# Which side chains suit the thioredoxin-like target? Substitutions at one interface

Target, a thioredoxin domain-containing protein from candidate-phyla bacteria: MLLFFYGEECPHCHRMMPLLDRLEAEHSVKFQRLETWHNAENARKLKEYDPGGEKCGGVPFFFNINTQAFVCGEVAYEDLLPLIGDAEEADA

Starting binder, an 88-residue minibinder: GSLFEKDGKIYFEFEGKEYELISKSKVLIEILRAFSKGQSNVDPEVDENGEVPIVRAPKSYYSSIDEEVEDYLEFFLEMGLIKLVKEN

This is the structural model for those sequences.
Amino acid sequence: MLLFFYGEECPHCHRMMPLLDRLEAEHSVKFQRLETWHNAENARKLKEYDPGGEKCGGVPFFFNINTQAFVCGEVAYEDLLPLIGDAEEADA
Amino acid sequence: GSLFEKDGKIYFEFEGKEYELISKSKVLIEILRAFSKGQSNVDPEVDENGEVPIVRAPKSYYSSIDEEVEDYLEFFLEMGLIKLVKEN
Repeated sequence: MLLFFYGEECPHCHRMMPLLDRLEAEHSVKFQRLETWHNAENARKLKEYDPGGEKCGGVPFFFNINTQAFVCGEVAYEDLLPLIGDAEEADA
Repeated sequence: GSLFEKDGKIYFEFEGKEYELISKSKVLIEILRAFSKGQSNVDPEVDENGEVPIVRAPKSYYSSIDEEVEDYLEFFLEMGLIKLVKEN
């Protein structure tokens, strides 16, 4: 399960959205996108996966529940690849 | 920069420019309020009561608060959340 936590008014988050769209299309994956600046349930969920802000402390925040891989902040496209385990697919 | 109200509208002043808030969302207001107090690396948190305290994120993208304010204002303009109404 792949999660993307973001804020509606967050410029860094919005700059990541085209890269995430590309990742989803090119690797046939889907992220659950969770807005956290207007949605208290999603904000609570962010704290559950980033307790004490130890991983990121905010948004944008990308998280793979199954592998615990994460990415914090505005990054390059290539930095998102570890979230989907590209090297692990070669083993199949 | 400074947040102020006039004739039922909310404005933000920065570097001699005045922006009218088109969106009156609590998040937008609290971000701009934090900037007016000189806070940087803003990261809003909505709590279970719907309040939006601003918390500083440990990650910094900016060399100065003015650079951060400029980035947010440019984004807010692009999204139609504010508009420029006065420029010196």

Every structure here is modelled, and each verdict comes from comparing the interface scores a structure prediction model gives, not from a laboratory measurement.

What does the site offer? The target's C10, P11, H12 and C13 form the Cys-X-X-Cys motif typical of thioredoxin folds. Around it lie acidic E8 and E9, the exposed ring of W37, a basic patch at R44 and K47, a glycine-rich loop from G53 to G58, and a strip at C72, G73 and E74.

The starting binder meets the motif with helix 2, through Y72 and F75. Its strand 4 and V27 of helix 1 lie near the target's W37, and its loop residues P58 to Y62 run along the glycine loop, the C72 strip and H12. In each trial, substitutions are made on the running best, the best design so far.

## E to S at position 45, Y to W at position 72

The binder's E45, in strand 4, forms a salt bridge with the target's K47. Y72, in helix 2, rests against the target's P11. What happens when the first loses its charge and the second gains a larger ring?

Result: The score hardly moves, and the running best stays. S45 only grazes K47, while W72 reaches the target's C10 and W37 as well as P11. Perhaps the wider aromatic contact offsets the lost charge pair.

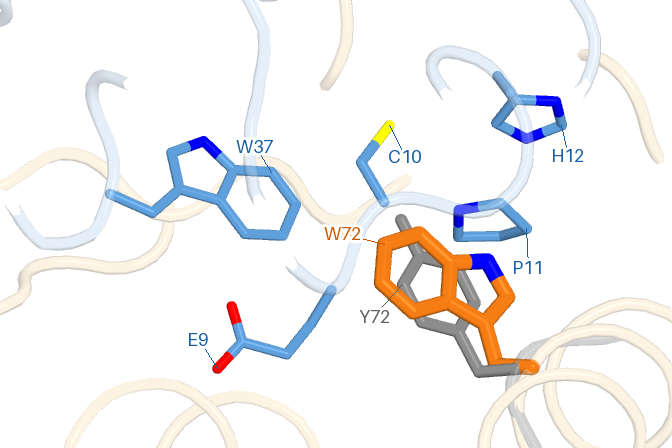
Close-up of Y to W at position 72, with the old side chain gray, the new one orange and the target's E9, C10, P11, H12 and W37 blue. Only one of the repeated predictions is pictured each time, with dashes for its possible hydrogen bonds; the text counts only contacts that most of the models share.

## I to V at position 31, P to E at position 44, Y to Q at position 62

I31 and P44 both touch the target's W37, one from helix 1 and the other from strand 4. Y62, in a loop, lies against the target's H12 and hydrogen-bonds to it. Can smaller or more polar side chains do these jobs?

Result: The triple change is inferior by the score and is not kept. The pose shifts, and none of the three new side chains holds a lasting contact with the target. E68 picks up a hydrogen bond to H12, but V46 loses W37. Swapping nonpolar proline for charged glutamate beside a tryptophan is one likely cost, though the trial cannot separate the three.

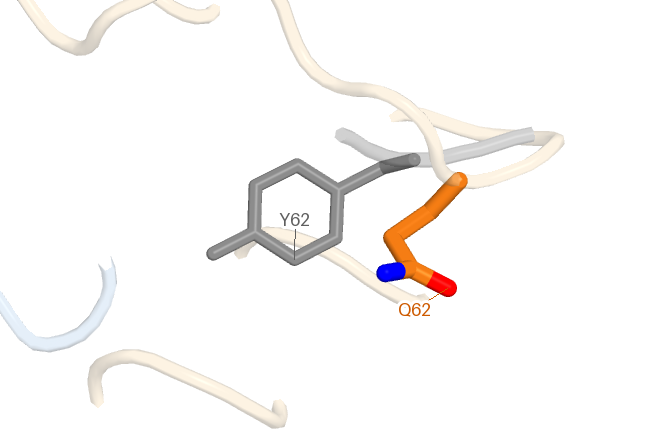
Close-up of Y to Q at position 62, with the old binder laid onto the new pose and no target residue near enough to be drawn.

## D to N at position 43, P to K at position 58

D43, at strand 4, only grazes the target's W37 and glycine loop. P58 sits against the target's G57. Would an uncharged amide and a long, positive side chain suit this loop?

Result: The pair is more likely to bind, by the model, and both substitutions carry forward into a new running best. N43 now hydrogen-bonds to the backbone of G57, and K58 lies against C56. The new hydrogen bond probably contributes, but the two arrive together and neither can claim the gain.

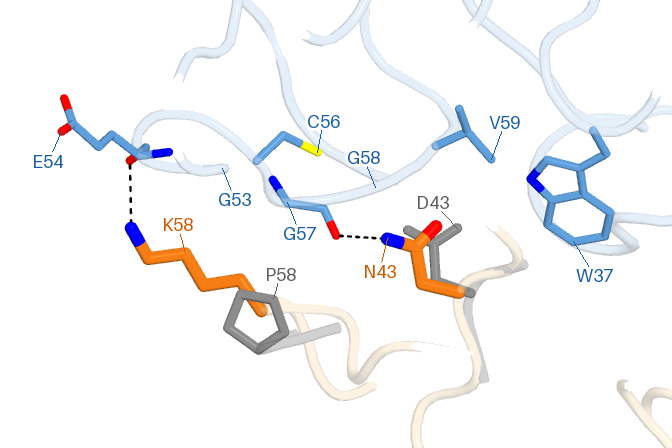
Close-up of P to K at position 58 and D to N at position 43, with the target's W37, G53, E54, C56, G57, G58 and V59.

## V to Y at position 27, Y to W at position 72

V27, in helix 1, touches the target's E9, W37 and H38. Y72 still rests on P11. Is there room for two larger aromatic side chains?

Result: This pair is far inferior by the score, and the running best stands. Y27 keeps W37 and H38 and adds a hydrogen bond to W37's backbone, yet the pose shifts, and the N43 bond to G57 and the E45 salt bridge both disappear. Tyrosine is much bulkier than valine, so crowding at position 27 is a fair suspicion, especially as W72 came through an earlier pairing without harm.

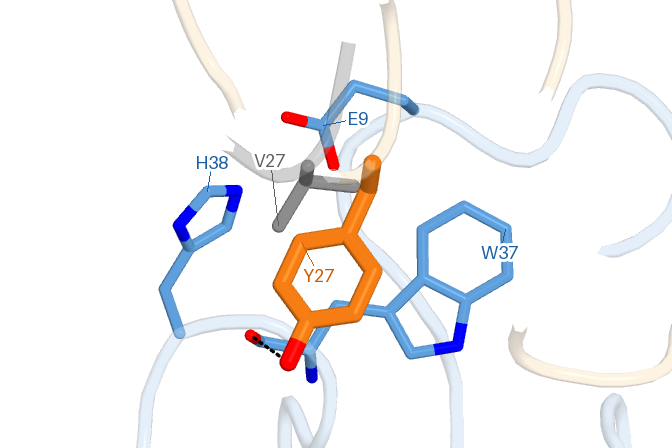
Close-up of V to Y at position 27, with the target's E9, W37 and H38.

## P to R at position 44, K to W at position 59

P44 lies against the target's W37. K59 touches C72 and hydrogen-bonds to its backbone. What if the proline becomes charged and the lysine becomes a large ring?

Result: The pair is expected to hurt, and it is dropped. R44 leaves W37 and merely grazes G58 and V59. W59 still touches C72 but without the hydrogen bond, a likely cost of replacing lysine. The pose shifts too, taking away N43's bond to G57 and E45's salt bridge, so the blame cannot be divided.

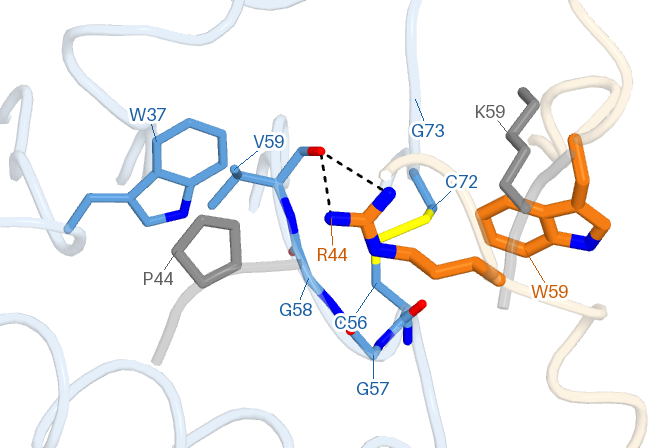
Close-up of K to W at position 59 and P to R at position 44, with the target's W37, C56, G57, G58, V59, C72 and G73.

## R to I at position 56, Y to P at position 61, Y to F at position 72

R56, in strand 5, has no lasting contact with the target. Y61 touches H12, G73 and E74 and hydrogen-bonds to E74's backbone. Y72 rests on P11. Which of these features matter?

Result: The triple change is much less likely to bind, by the model, and the running best stays. I56 is as detached as R56 was, and F72 keeps P11. P61 retains only H12. Proline has neither tyrosine's ring nor its hydroxyl, which may explain much of the loss, although K59's bond to C72 goes as well.

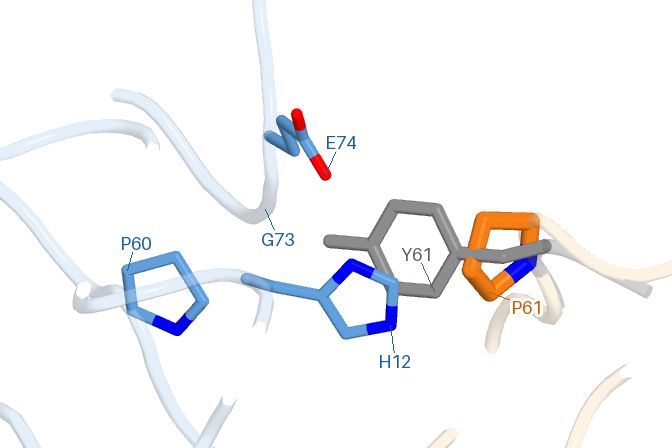
Close-up of Y to P at position 61, with the target's H12, P60, G73 and E74.

## L to A at position 28, F to W at position 76

L28, in helix 1, makes no lasting contact with the target. F76, in helix 2, lies against the target's E9. Does trimming one and enlarging the other change anything?

Result: By the score, the two designs are practically level, so the running best is unchanged. W76 keeps E9 and adds a hydrogen bond to its backbone, A28 grazes the same residue, and S25 and L81 also reach it. The contacts do not show why these additions count for so little.

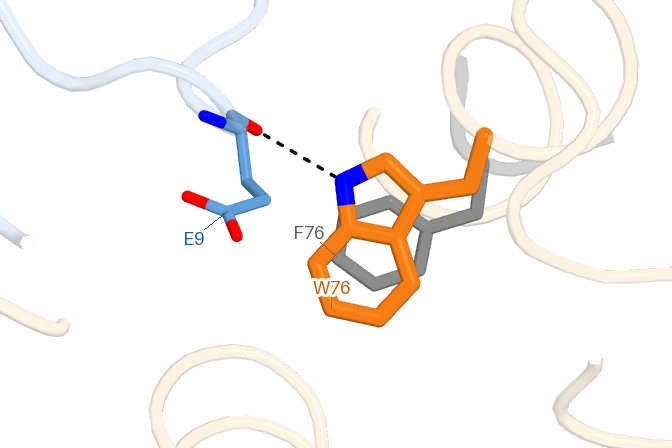
Close-up of F to W at position 76, with the target's E9.

## Q to L at position 39, V to L at position 42

Q39 is in a loop and V42 in strand 4, and neither has a lasting contact with the target. Can substitutions away from the interface still matter?

Result: They can, it seems: the pair is inferior by the score and goes no further. Neither leucine touches the target. Elsewhere, V46 loses H38 and A40, while S25 gains a hydrogen bond to E9. An indirect effect through the binder's own packing is possible, but the contacts do not settle it.

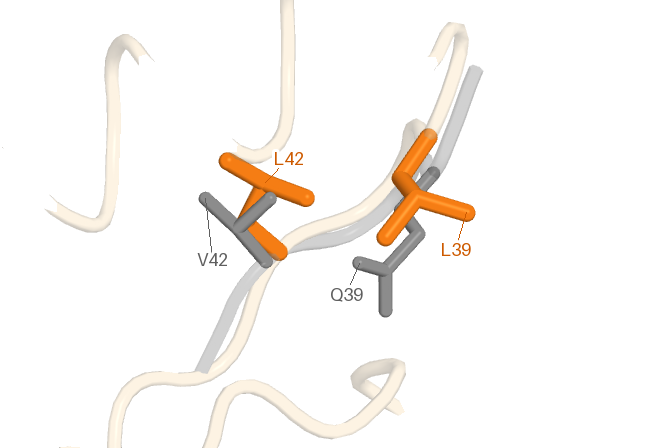
Close-up of Q to L at position 39 and V to L at position 42, with no target residue near enough to be drawn.

## K to L at position 58, Y to F at position 72

K58 now lies against the target's C56, and Y72 against P11. What follows if position 58 turns nonpolar and position 72 loses its hydroxyl?

Result: The pair is far inferior by the score, and the running best stands. L58 has no lasting contact, whereas F72 keeps P11 and adds H12. The pose shifts, N43 lets go of G57, and V46 loses W37 and H38. Losing the lysine's hold on the glycine loop probably matters, but the shared trial leaves that unproven.

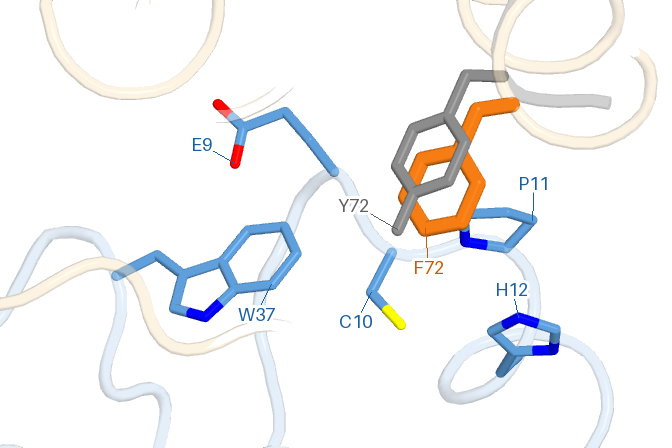
Close-up of Y to F at position 72, with the target's E9, C10, P11, H12 and W37.

## L to A at position 28, P to Q at position 53, L to I at position 84

None of these three binder residues has a lasting contact with the target: L28 is in helix 1, P53 in strand 5 and L84 in strand 6. Could changing them together make a difference?

Result: The trio is superior by the score and becomes the running best, with all three substitutions carried forward. A28 only grazes E9, and Q53 and I84 stay clear of the target. S25 gains a hydrogen bond to E9 and M79 touches E8, while K59 keeps its bond to C72 but loses its packing there. These small changes do not clearly explain the gain, and no single substitution can be credited.

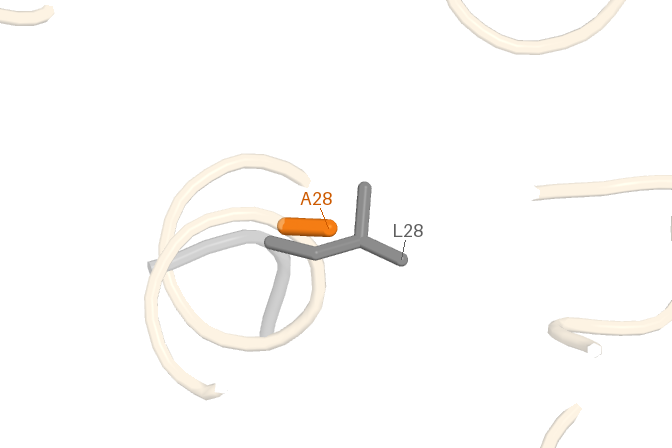
Close-up of L to A at position 28, with no target residue near enough to be drawn.

## Y to W at position 72, L to Y at position 81

Y72 rests on P11, and L81, in a loop, only grazes the target's E9. Do two larger aromatic side chains improve this edge?

Result: The model sees no real difference, and the running best stays. W72 spans C10, P11 and W37, and Y81 lies against E9 with a hydrogen bond to E8's backbone. Against that, V27 and V46 lose H38 and D71 loses P11. Gains and losses may simply balance.

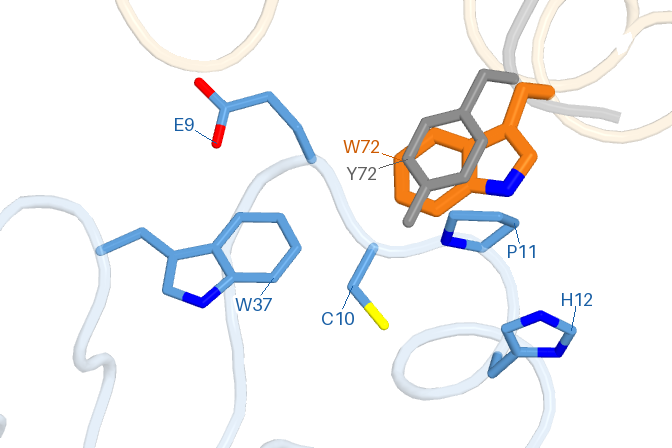
Close-up of Y to W at position 72, with the target's E9, C10, P11, H12 and W37.

## S to D at position 25, E to H at position 45, E to D at position 48

S25 hydrogen-bonds to the target's E9. E45 pairs with K47, and E48 with R44, both as salt bridges. How sensitive is the design to this pattern of charge?

Result: Not very, as this set scores about level with the running best, which is retained. D48 keeps its salt bridge, H45 gives up K47, and D25 sits close to E9. Two negative charges side by side should repel, so the steady score suggests that any penalty is small or offset elsewhere.

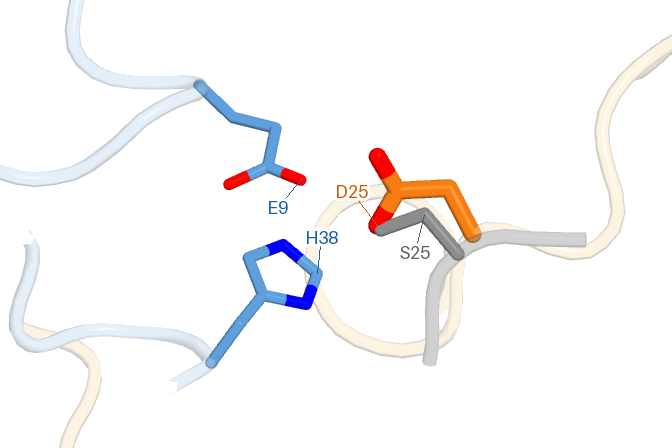
Close-up of S to D at position 25, with the target's E9 and H38.

## Y to F at position 61, F to M at position 76

Y61 touches H12, G73 and E74 and bonds to E74's backbone. F76 lies against E9. If position 61 keeps its ring but loses its hydroxyl, is that enough?

Result: The pair is less likely to bind, by the model, and is set aside. F61 still touches H12 and G73 but loses E74, and M76 lets go of E9. Phenylalanine cannot make tyrosine's hydrogen bond, which is a likely part of the cost, though M76 may share it.

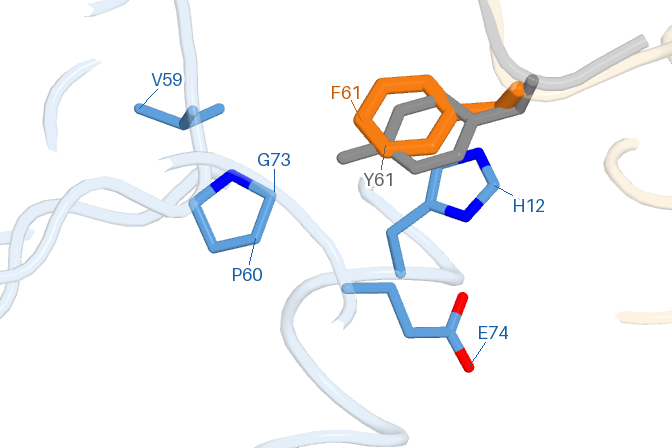
Close-up of Y to F at position 61, with the target's H12, V59, P60, G73 and E74.

## D to I at position 47, K to W at position 58, Y to N at position 61

D47 only grazes the target's A40. K58 now touches C56, hydrogen-bonds to E54's backbone, and pairs backbone to backbone with G57. Y61 holds H12, G73 and E74. What do these replacements keep?

Result: Little, and the trio is far inferior by the score, so the running best stands. I47 has no lasting contact, W58 keeps only C56, and N61 just grazes H12 and E74. Asparagine is smaller than tyrosine and has no ring, a plausible reason for its weak contact, but the three changes are not separated.

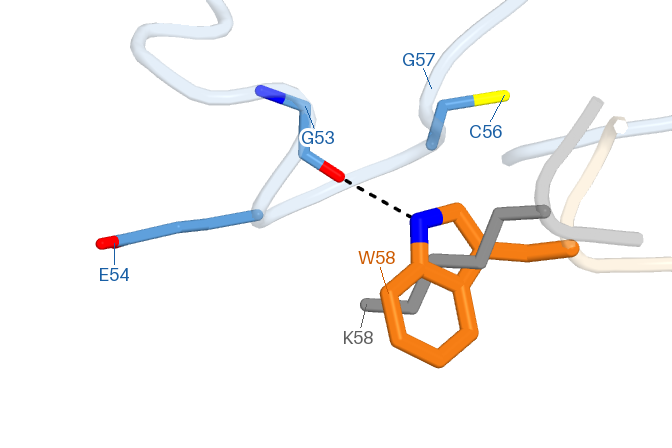
Close-up of K to W at position 58, with the target's G53, E54, C56 and G57.

## P to W at position 44, Y to K at position 61, Y to E at position 62

P44 lies on W37, Y61 on the H12, G73 and E74 strip, and Y62 on H12 with a hydrogen bond. Can a tryptophan and two charged side chains take over?

Result: The set is expected to hurt badly, and it is rejected. W44 keeps W37, but K61 and E62 have no lasting contact with the target. Replacing both aromatic rings with flexible, charged chains is the likeliest problem. V46 also loses H38, and K59 its bond to C72.

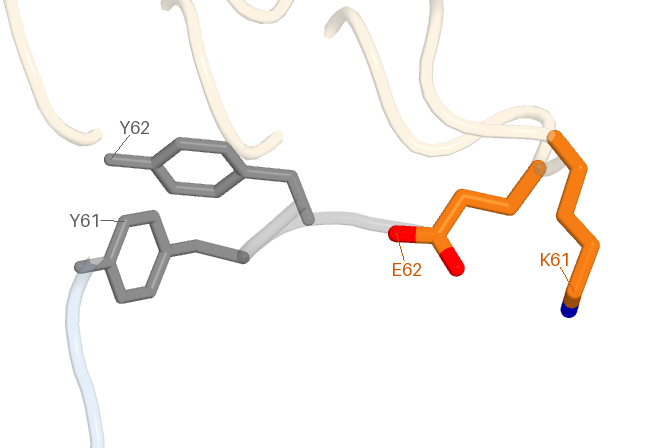
Close-up of Y to K at position 61 and Y to E at position 62, with the old binder laid onto the new pose and no target residue near enough to be drawn.

## K to R at position 58, F to L at position 75, F to L at position 76

K58 holds the glycine loop. F75 touches E9, C10, P11 and H14, and F76 touches E9. What if the positive charge stays but both rings go?

Result: The score is about the same, so the running best is kept. R58 still touches C56, adds G57, and bonds to G53's backbone instead of E54's. L75 and L76 keep all their predecessors' contacts. Leucine is still sizeable and nonpolar, which may be what these helix positions need.

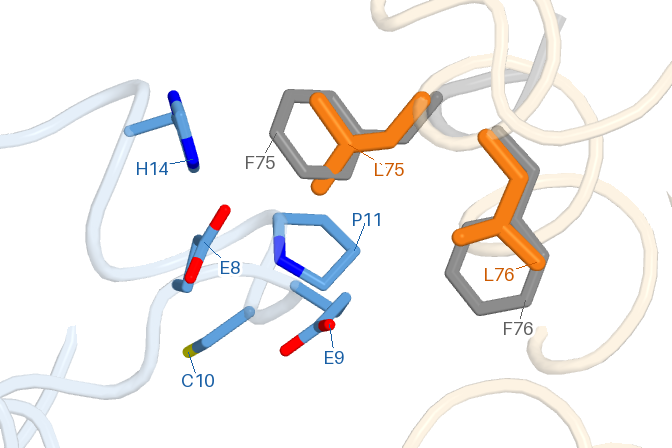
Close-up of F to L at positions 75 and 76, with the target's E8, E9, C10, P11 and H14.

## Y to F at position 62, Y to V at position 72, F to V at position 75

Y62 touches and hydrogen-bonds to H12, Y72 rests on P11, and F75 covers E9, C10, P11 and H14. How far can these side chains be cut back?

Result: Not this far, since the triple change is much less likely to bind, by the model. The running best stays. F62 keeps H12 without the hydrogen bond, V72 only grazes P11, and V75 retains P11 alone. The lost bulk on helix 2 is a likely cause, mixed with the missing hydroxyl at position 62.

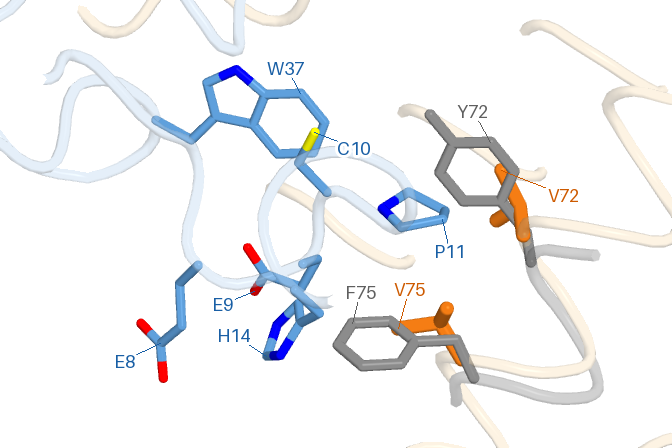
Close-up of F to V at position 75 and Y to V at position 72, with the target's E8, E9, C10, P11, H14 and W37.

## P to R at position 44, F to S at position 75

P44 lies against W37, and F75 covers the motif. What does a charged side chain do at the first, and a small polar one at the second?

Result: The pair is far inferior by the score, and neither change is kept. R44 does hold W37 this time, with a hydrogen bond to its backbone, but S75 keeps only P11. Serine is too small to cover what phenylalanine covers, a likely reason for the drop. V46 also moves off W37 and H38 toward A43 and R44.

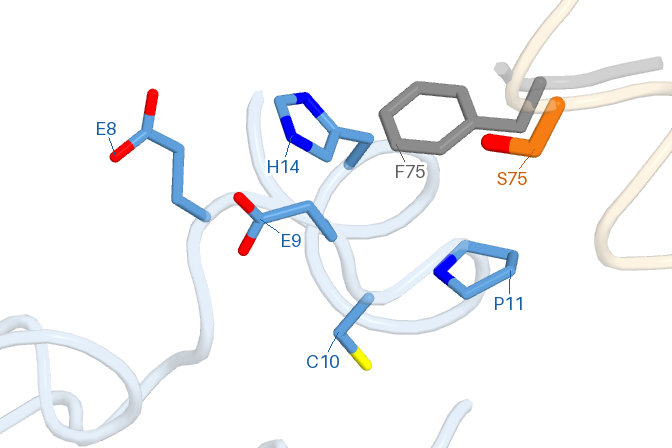
Close-up of F to S at position 75, with the target's E8, E9, C10, P11 and H14.

## K to A at position 58, K to F at position 59, D to E at position 71

K58 holds E54, C56 and G57, and K59 bonds to C72's backbone. D71, in helix 2, touches P11 and forms a salt bridge with the target's R15. Are the two lysines replaceable?

Result: This set is inferior by the score, and the running best stands. E71 keeps both of D71's contacts. A58 retains only the backbone pairing with G57, and F59 touches C56, G58, C72 and G73 but loses the hydrogen bond. More contact has not meant a better score here, perhaps because neither replacement can make a lysine's polar contacts.

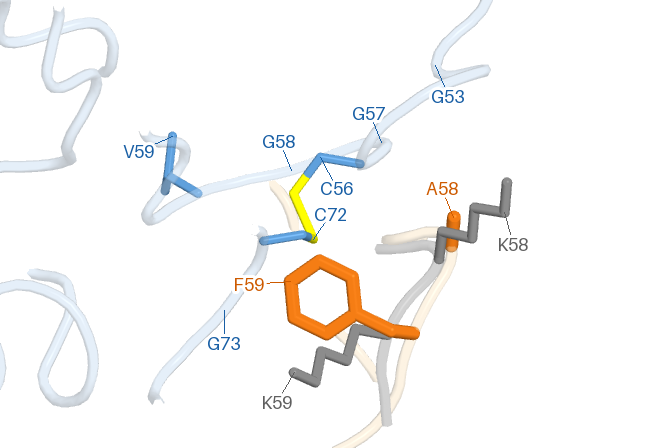
Close-up of K to F at position 59 and K to A at position 58, with the target's G53, C56, G57, G58, V59, C72 and G73.

## The final design

The overall best is the starting binder with N43, K58, A28, Q53 and I84. By the score it is far superior to the start, and its modelled interface is confident. Whether it binds in reality is unknown.

Final binder: GSLFEKDGKIYFEFEGKEYELISKSKVAIEILRAFSKGQSNVNPEVDENGEVQIVRAKKSYYSSIDEEVEDYLEFFLEMGLIKIVKEN

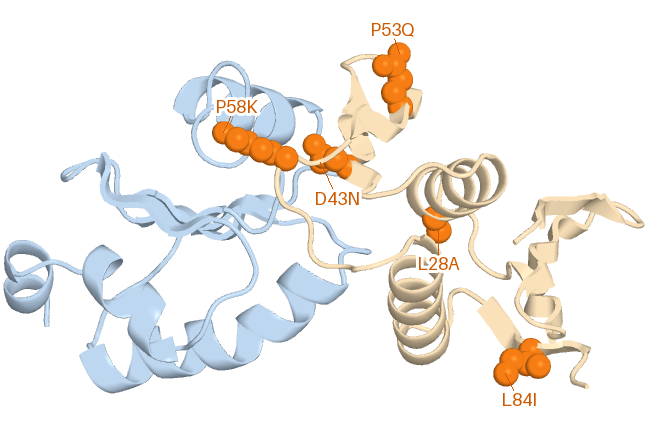
The whole final complex, with the target pale blue, the binder pale orange and the side chains that differ from the start shown as orange spheres.

## What this target wants from a binder

Which positions carry the interface? The predictions favor tyrosine at 61 and 62, facing H12 and the G73 and E74 strip. Every replacement tried at either position accompanies a drop, including phenylalanine, which keeps the ring but not the hydroxyl. Other changes were always present, so the pattern is suggestive rather than proven.

At the glycine loop, the predictions favor a long, positive side chain at 58: lysine arrives with a gain and arginine holds level, while leucine, tryptophan and alanine all appear in losing sets. N43 fits beside it. Lysine at 59 looks preferable to a large aromatic ring.

Against the Cys-X-X-Cys motif, position 75 needs a sizeable nonpolar side chain. Phenylalanine and leucine serve, whereas valine and serine come with large losses. Position 72 tolerates tryptophan, and position 76 accepts tryptophan or leucine.

Near W37, the predictions favor keeping V27 and P44, since tyrosine at 27 and glutamate, arginine or tryptophan at 44 all appear in weaker sets. The salt bridge from E45 to K47 seems dispensable.

What should be avoided? Charged side chains in place of the tyrosines, small ones over the motif, and the assumption that more contact means a better design. Residues away from the interface deserve care too, because changes there accompany both a gain and a loss that the contacts do not explain.